Tuning an antibody Fv against a bacterial sigma factor

The starting design is an antibody Fv modelled against a sigma factor from Gammaproteobacteria, where it sits over a short loop and the helices on either side. Every structure and binding effect described here is inferred by computation, and none is measured.

Target sequence: MVLELLEDIARLLEGLKPEVRKVFLMVQCDWLTYKLITKQMGISLRSVERYVAEALYYCSVLRYGANE

Starting design: VH: QVQLVQSGGEVKKPGASVKVSCKASGYGFSIGTISWVRQAPGQGLEWMGWIGLITGTTNYEQKFQGRVTMTTDTSTGTAYMELRSLTSDDTAVYYCARGARYDDGGVTGAYLAVWGQGTTVTVSS VL: DIQLTQSPDSLAVSLGERATINCKSSQSLYDDYTGKNDLAWYQQKPGQPPKLLIYWGSTRASGVPDRFSGSGSGTDFTLTISSLQAEDVAVYYCQQDYDEPITFGGGTKVDIK

The two are predicted to dock like this:
Amino acid sequence: MVLELLEDIARLLEGLKPEVRKVFLMVQCDWLTYKLITKQMGISLRSVERYVAEALYYCSVLRYGANE
Amino acid sequence: QVQLVQSGGEVKKPGASVKVSCKASGYGFSIGTISWVRQAPGQGLEWMGWIGLITGTTNYEQKFQGRVTMTTDTSTGTAYMELRSLTSDDTAVYYCARGARYDDGGVTGAYLAVWGQGTTVTVSS
Amino acid sequence: DIQLTQSPDSLAVSLGERATINCKSSQSLYDDYTGKNDLAWYQQKPGQPPKLLIYWGSTRASGVPDRFSGSGSGTDFTLTISSLQAEDVAVYYCQQDYDEPITFGGGTKVDIK
Repeated sequence: MVLELLEDIARLLEGLKPEVRKVFLMVQCDWLTYKLITKQMGISLRSVERYVAEALYYCSVLRYGANE
Repeated sequence: QVQLVQSGGEVKKPGASVKVSCKASGYGFSIGTISWVRQAPGQGLEWMGWIGLITGTTNYEQKFQGRVTMTTDTSTGTAYMELRSLTSDDTAVYYCARGARYDDGGVTGAYLAVWGQGTTVTVSS
Repeated sequence: DIQLTQSPDSLAVSLGERATINCKSSQSLYDDYTGKNDLAWYQQKPGQPPKLLIYWGSTRASGVPDRFSGSGSGTDFTLTISSLQAEDVAVYYCQQDYDEPITFGGGTKVDIK
């Protein structure tokens, strides 16, 4: 179950740049704080926020774009 | 609901390694983080590091860097901590603990909401 | 590293009386981004793992009795047990997650007088 879900999520997120996808998974699935992610990824807090927003927008396009 | 069950206690000789398991189960298993915290006899709590269960991202406290390896098996919901080159100073109870998500968005606290029962590691010659 | 200094090291309190435990941080634990103080309190009874009591300085964890309250901000924090019960005999630890390494206070042992 969990392994199958992880594979499905990875496939759905293939359209994201690798760094954006990783940050998104760290937030949503590992529950890491933005501060920890800045240290782990070597990026600014603003970049973490931007990557999360980009990933969320991508996911919204997948949901609504598929219906067009 | 998450429950953490750890492997049994171990007696080791100096120079050996120990690998402690922590099985996470219940609702939402295999996501989030697992921290490892140890407590020497009669002493306080010492954080060793954490592992993100999904990405496998690790962060180790400096004094353990190079001696500790934290891993996960997402198919079983099990986390592992291996500590190498043991000395008597490593005699302690080793806990795994799970962080909790306390917000509705992208920021969580690293508060240790659920703890395993502890694994006693005794290092003696 | 952020050092947490607890006081007192131990205290004895009569049943039903108030117990007060202090935790002082070497630097502010107020996180401007979240608006929260990154401090937690744990209770540990002999032979048991720690149990989360308070997070964000003052937020009570689920299932924790109302007699436990956390207060303070920045560098100075207090855990208060308003009416000590027999089952509250334990060691209490503060913990910060403002910055790594995550650190704990040295502990405060609470006994019945």

Residues are numbered sequentially along each chain, without an antibody numbering scheme. Heavy G32 and T33 pair their backbones with target C29 and D30, and heavy CDR-H2 adds hydrogen bonds to that aspartate. Heavy I31, R98 and R101 surround W31 in the target loop. Light D31 and D38 form salt bridges with target K35, as light D99 does with target K39. Each design below is compared with the parent sequence, the best one up to that point.

What does heavy I31V do in CDR-H1? The prediction is essentially unchanged, and the replacement is not kept. The shorter valine still rests against target W31 and also meets C29, but heavy I54 loses target L6 and heavy T108 loses its hydrogen bond to the target W31 backbone.

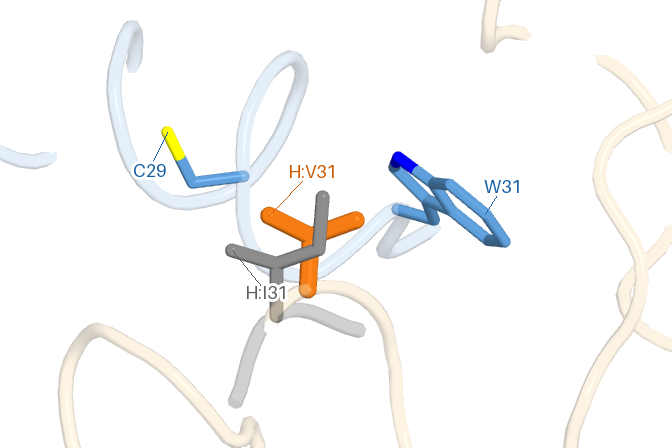
Heavy I31V beside target C29 and W31, with the old side chain gray, the new one orange and target residues blue. Only one of the repeated predictions is pictured each time, with dashes for its possible hydrogen bonds; a bond that most other predictions lack is treated as absent in the text.

How does heavy G32L+T108N fare? It is a poorer predicted binder. Both original residues hydrogen-bond to the target backbone, at C29 and W31 respectively. The new design cannot be placed reliably on the target, so this result alone cannot assign blame.

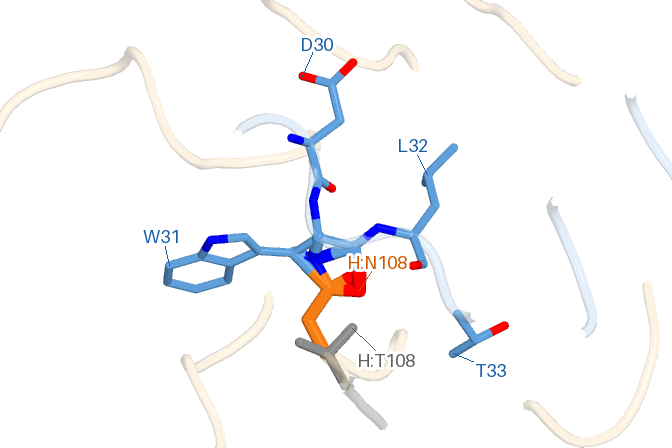
Heavy T108N with target D30, W31, L32 and T33.

What about heavy G32Y alone? The predicted effect is negative, again with no dependable binding geometry. Glycine has no side chain, and a bulky ring may prevent the close approach that its backbone bond to target C29 needs.

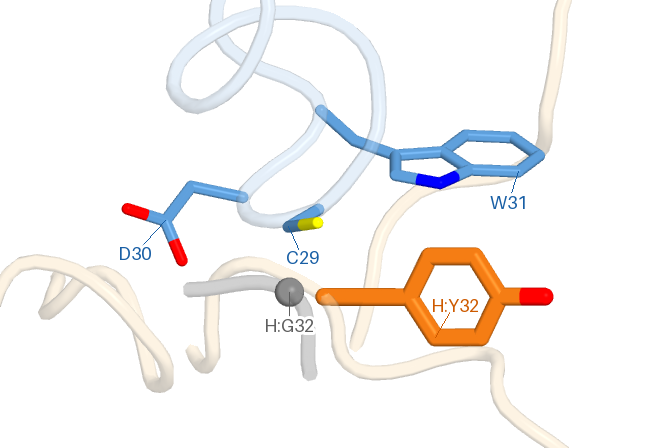
Heavy G32Y with target C29, D30 and W31.

Does heavy V107M in CDR-H3 matter? It comes out level in the prediction, so the parent sequence stands. Valine leans on target Y34, whereas methionine finds no lasting partner, and neighboring heavy T108 loses its bond to target W31. The valine contact seems dispensable.

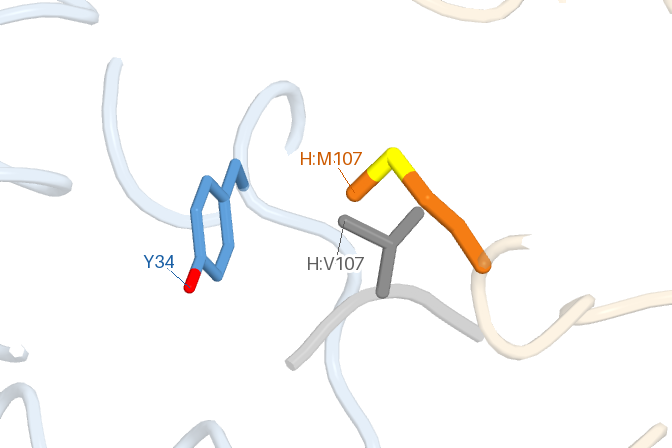
Heavy V107M with target Y34.

What happens with heavy L53M + light Y98F? The pair is computed to be favorable and becomes the parent sequence. Before and after, heavy position 53 bonds to target D30 and light position 98 to target K35, both through their own backbones. These unchanged contacts do not explain the gain or show which replacement supplies it.

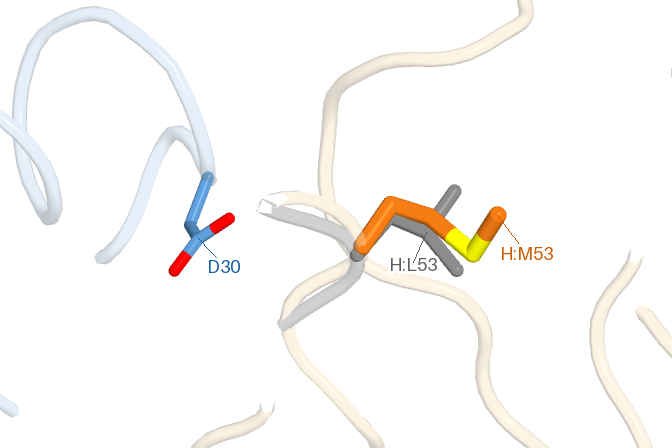
Heavy L53M with target D30.

And heavy T58K, in CDR-H2? It comes out ahead in the prediction and is carried forward. Threonine and lysine both only graze target Q40. Elsewhere, heavy T33 settles against target L32, as it did in the starting design, but no direct contact of the lysine accounts for the result.

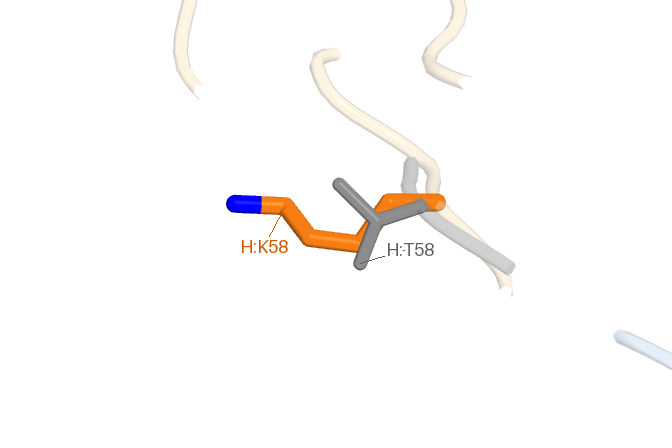
Heavy T58K, with no target residue near enough to draw.

What comes of heavy G99N in CDR-H3? It gives a predicted gain and joins the parent sequence. Glycine hardly reaches target W31, while asparagine lies against it and hydrogen-bonds to its backbone. A small amide probably suits this spot because a loop can leave backbone groups free for pairing.

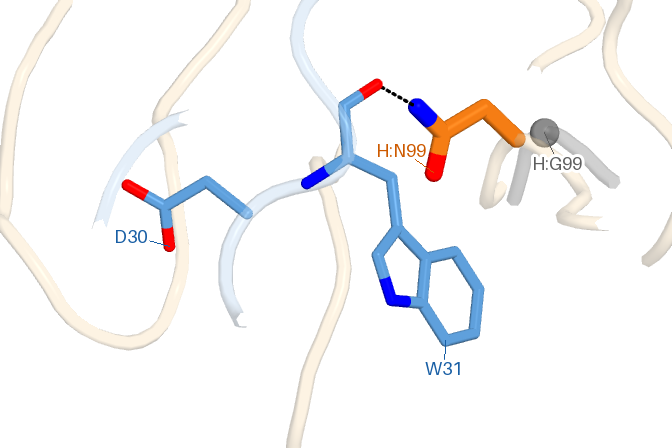
Heavy G99N with target D30 and W31.

Where does heavy G32T + light D99F land? It falls far behind in the prediction, with no trustworthy placement on the target. Threonine may crowd the backbone pairing with target C29, and phenylalanine cannot keep the aspartate's salt bridge to target K39. Their shares of the loss cannot be separated.

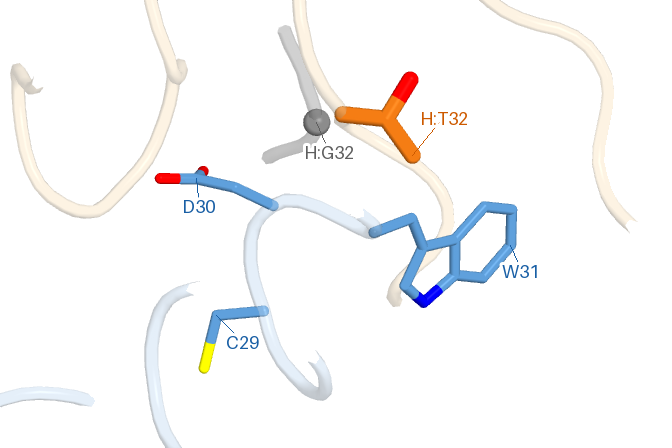
Heavy G32T with target C29, D30 and W31.

How about heavy S30G + light I102F? The predicted effect is positive, and both replacements are kept. Heavy S30 has no stable target contact by this stage, and neither does glycine. In CDR-L3, phenylalanine reaches target L36, where isoleucine made no lasting contact. That hydrophobic packing is a plausible cause, though neither replacement is tested alone.

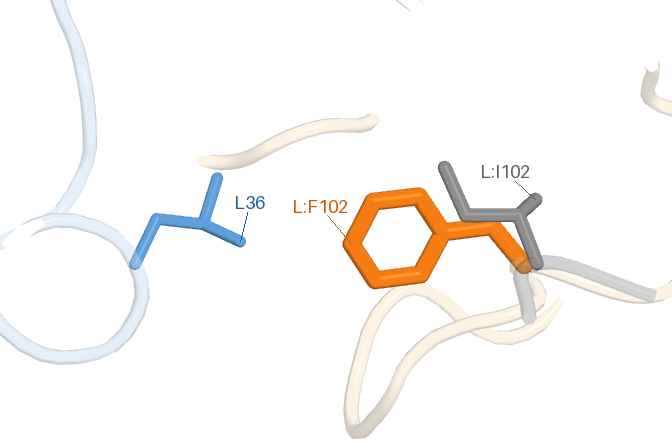
Light I102F with target L36.

What does heavy I31G+T108N change? Predicted binding stays about the same, and the pair is set aside. Asparagine extends threonine's hydrogen bonding from the backbone of target W31 to those of V27 and L32, but glycine gives up most of isoleucine's contact with target W31. Heavy F29 picks up target L5, while heavy T33 loses target L32 and heavy R101 loses its bond to target V27.

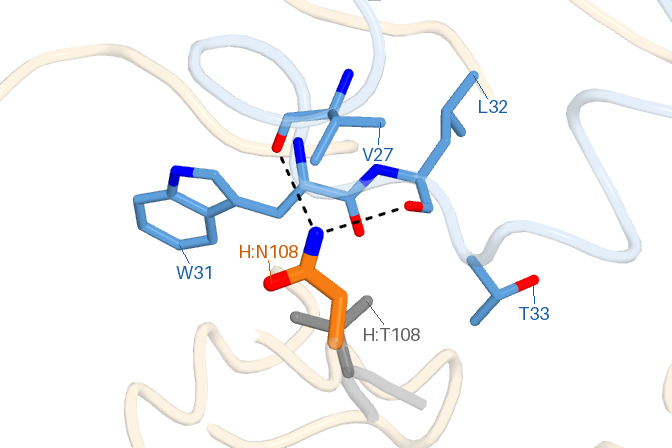
Heavy T108N with target V27, W31, L32 and T33.

And heavy I31G by itself? It too is computed to be neutral and is not kept. Glycine only brushes target C29 and W31, and heavy R101 again lets go of target V27. Isoleucine's packing appears to matter little, which suggests that the previous design was not hiding a real benefit from asparagine.

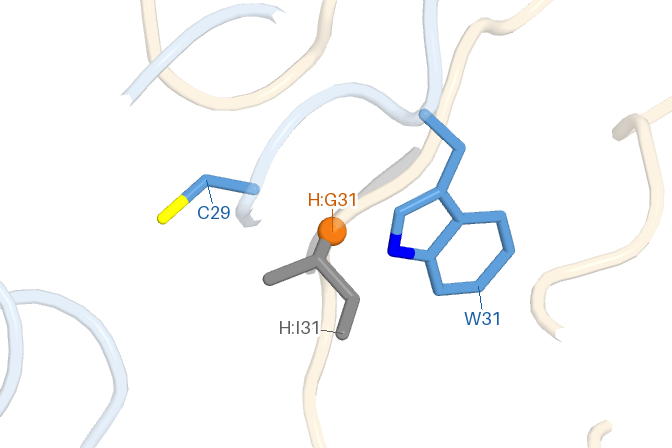
Heavy I31G with target C29 and W31.

How does heavy T33S+T108N compare? It ties in the prediction, leaving the parent sequence in place. Serine keeps the backbone pairing with target D30 but loses threonine's additional bond there and its contact with target L32. Asparagine now touches that leucine and makes its wider set of backbone bonds, while heavy R101 loses target V27. The changes may simply offset each other.

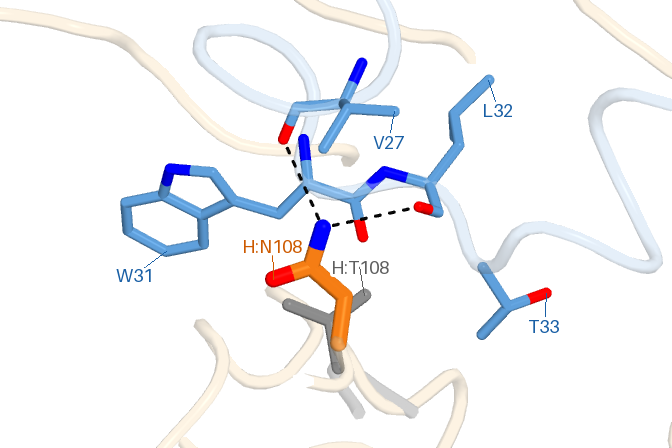
Heavy T108N among target V27, W31, L32 and T33.

What follows from heavy M53R? The result is a predicted loss. Arginine keeps methionine's backbone bond to target D30 but forms no salt bridge with it, and heavy T33 trades a hydrogen bond to that residue for simple packing. An unpaired charge near the interface may be the cost.

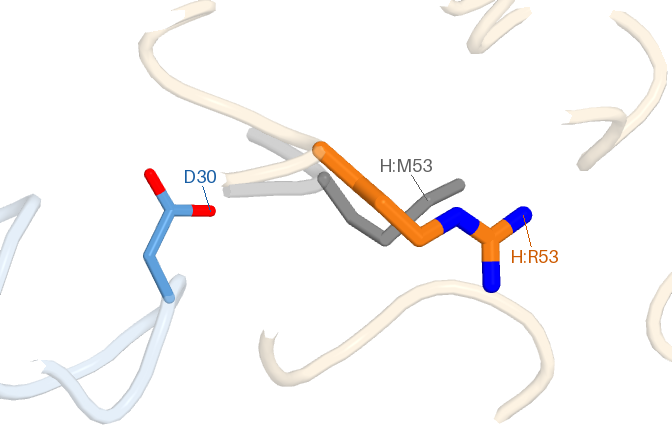
Heavy M53R with target D30.

Does heavy I31M+A100Y shift anything? The predicted effect is negligible, and neither replacement is adopted. Methionine adds target C29 to isoleucine's contact with W31, much as valine did. Tyrosine, despite its size, only skims target W31, like the alanine it replaces.

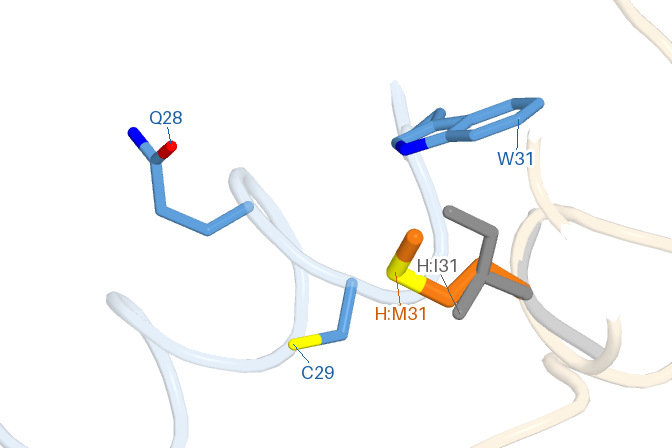
Heavy I31M with target Q28, C29 and W31.

What does heavy G32A do? It is computed to be strongly unfavorable. Alanine touches target W31, but glycine's backbone bond to target C29 is gone, as is the bond from heavy R101 to target V27. Even a methyl group seems too much here, whether for lack of room or because the loop needs a backbone shape that glycine adopts most easily.

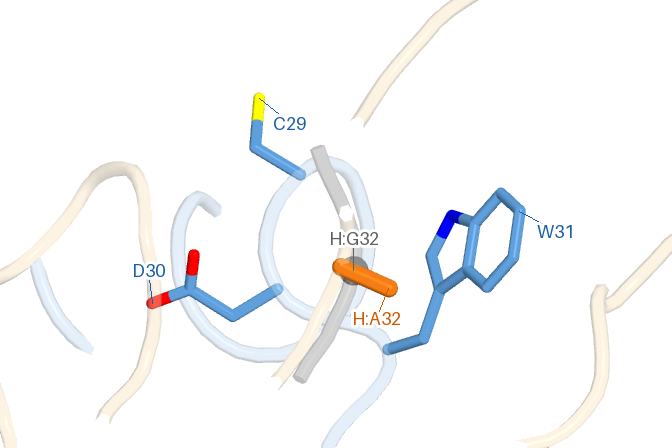
Heavy G32A with target C29, D30 and W31.

The best design overall carries heavy S30G+L53M+T58K+G99N and light Y98F+I102F. It is a far better predicted binder than the starting design, and its interface is modelled with moderate confidence.

Final design: VH: QVQLVQSGGEVKKPGASVKVSCKASGYGFGIGTISWVRQAPGQGLEWMGWIGMITGTKNYEQKFQGRVTMTTDTSTGTAYMELRSLTSDDTAVYYCARNARYDDGGVTGAYLAVWGQGTTVTVSS VL: DIQLTQSPDSLAVSLGERATINCKSSQSLYDDYTGKNDLAWYQQKPGQPPKLLIYWGSTRASGVPDRFSGSGSGTDFTLTISSLQAEDVAVYYCQQDFDEPFTFGGGTKVDIK

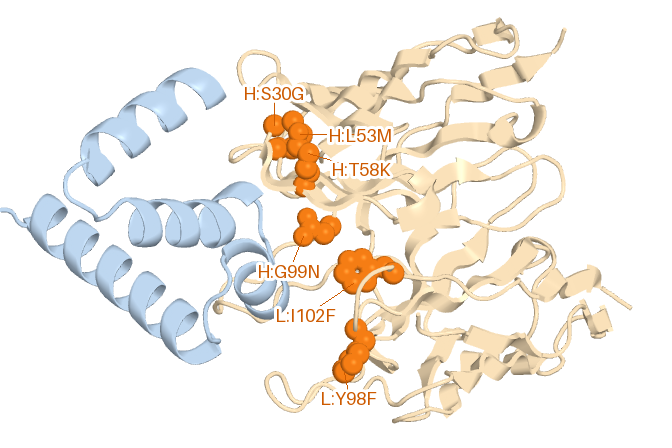
The final complex, with the target pale blue, the binder pale orange and side chains that differ from the start as orange spheres.

Against this target, the predictions favor a binder that hydrogen-bonds to the backbone from target V27 to W31 and packs around the tryptophan. That means glycine at heavy 32 and asparagine at heavy 99, supported by heavy R98, R101 and T108, with heavy T33 and CDR-H2 holding target D30. On the light side, the favored design keeps aspartates facing target K35 and K39, and light Y33 against target Y34, L45 and E49. It also sets an aromatic ring at light 102 against target L36, a benefit seen only as part of a pair. Lysine at heavy 58 is favored for reasons the contacts leave unclear.

Heavy 31 tolerates side chains of varied size, and extra hydrogen bonds from heavy 108 bring no evident predicted gain. The predictions argue against arginine at heavy 53 and, above all, against replacing heavy G32, since every design that does so is a poorer predicted binder.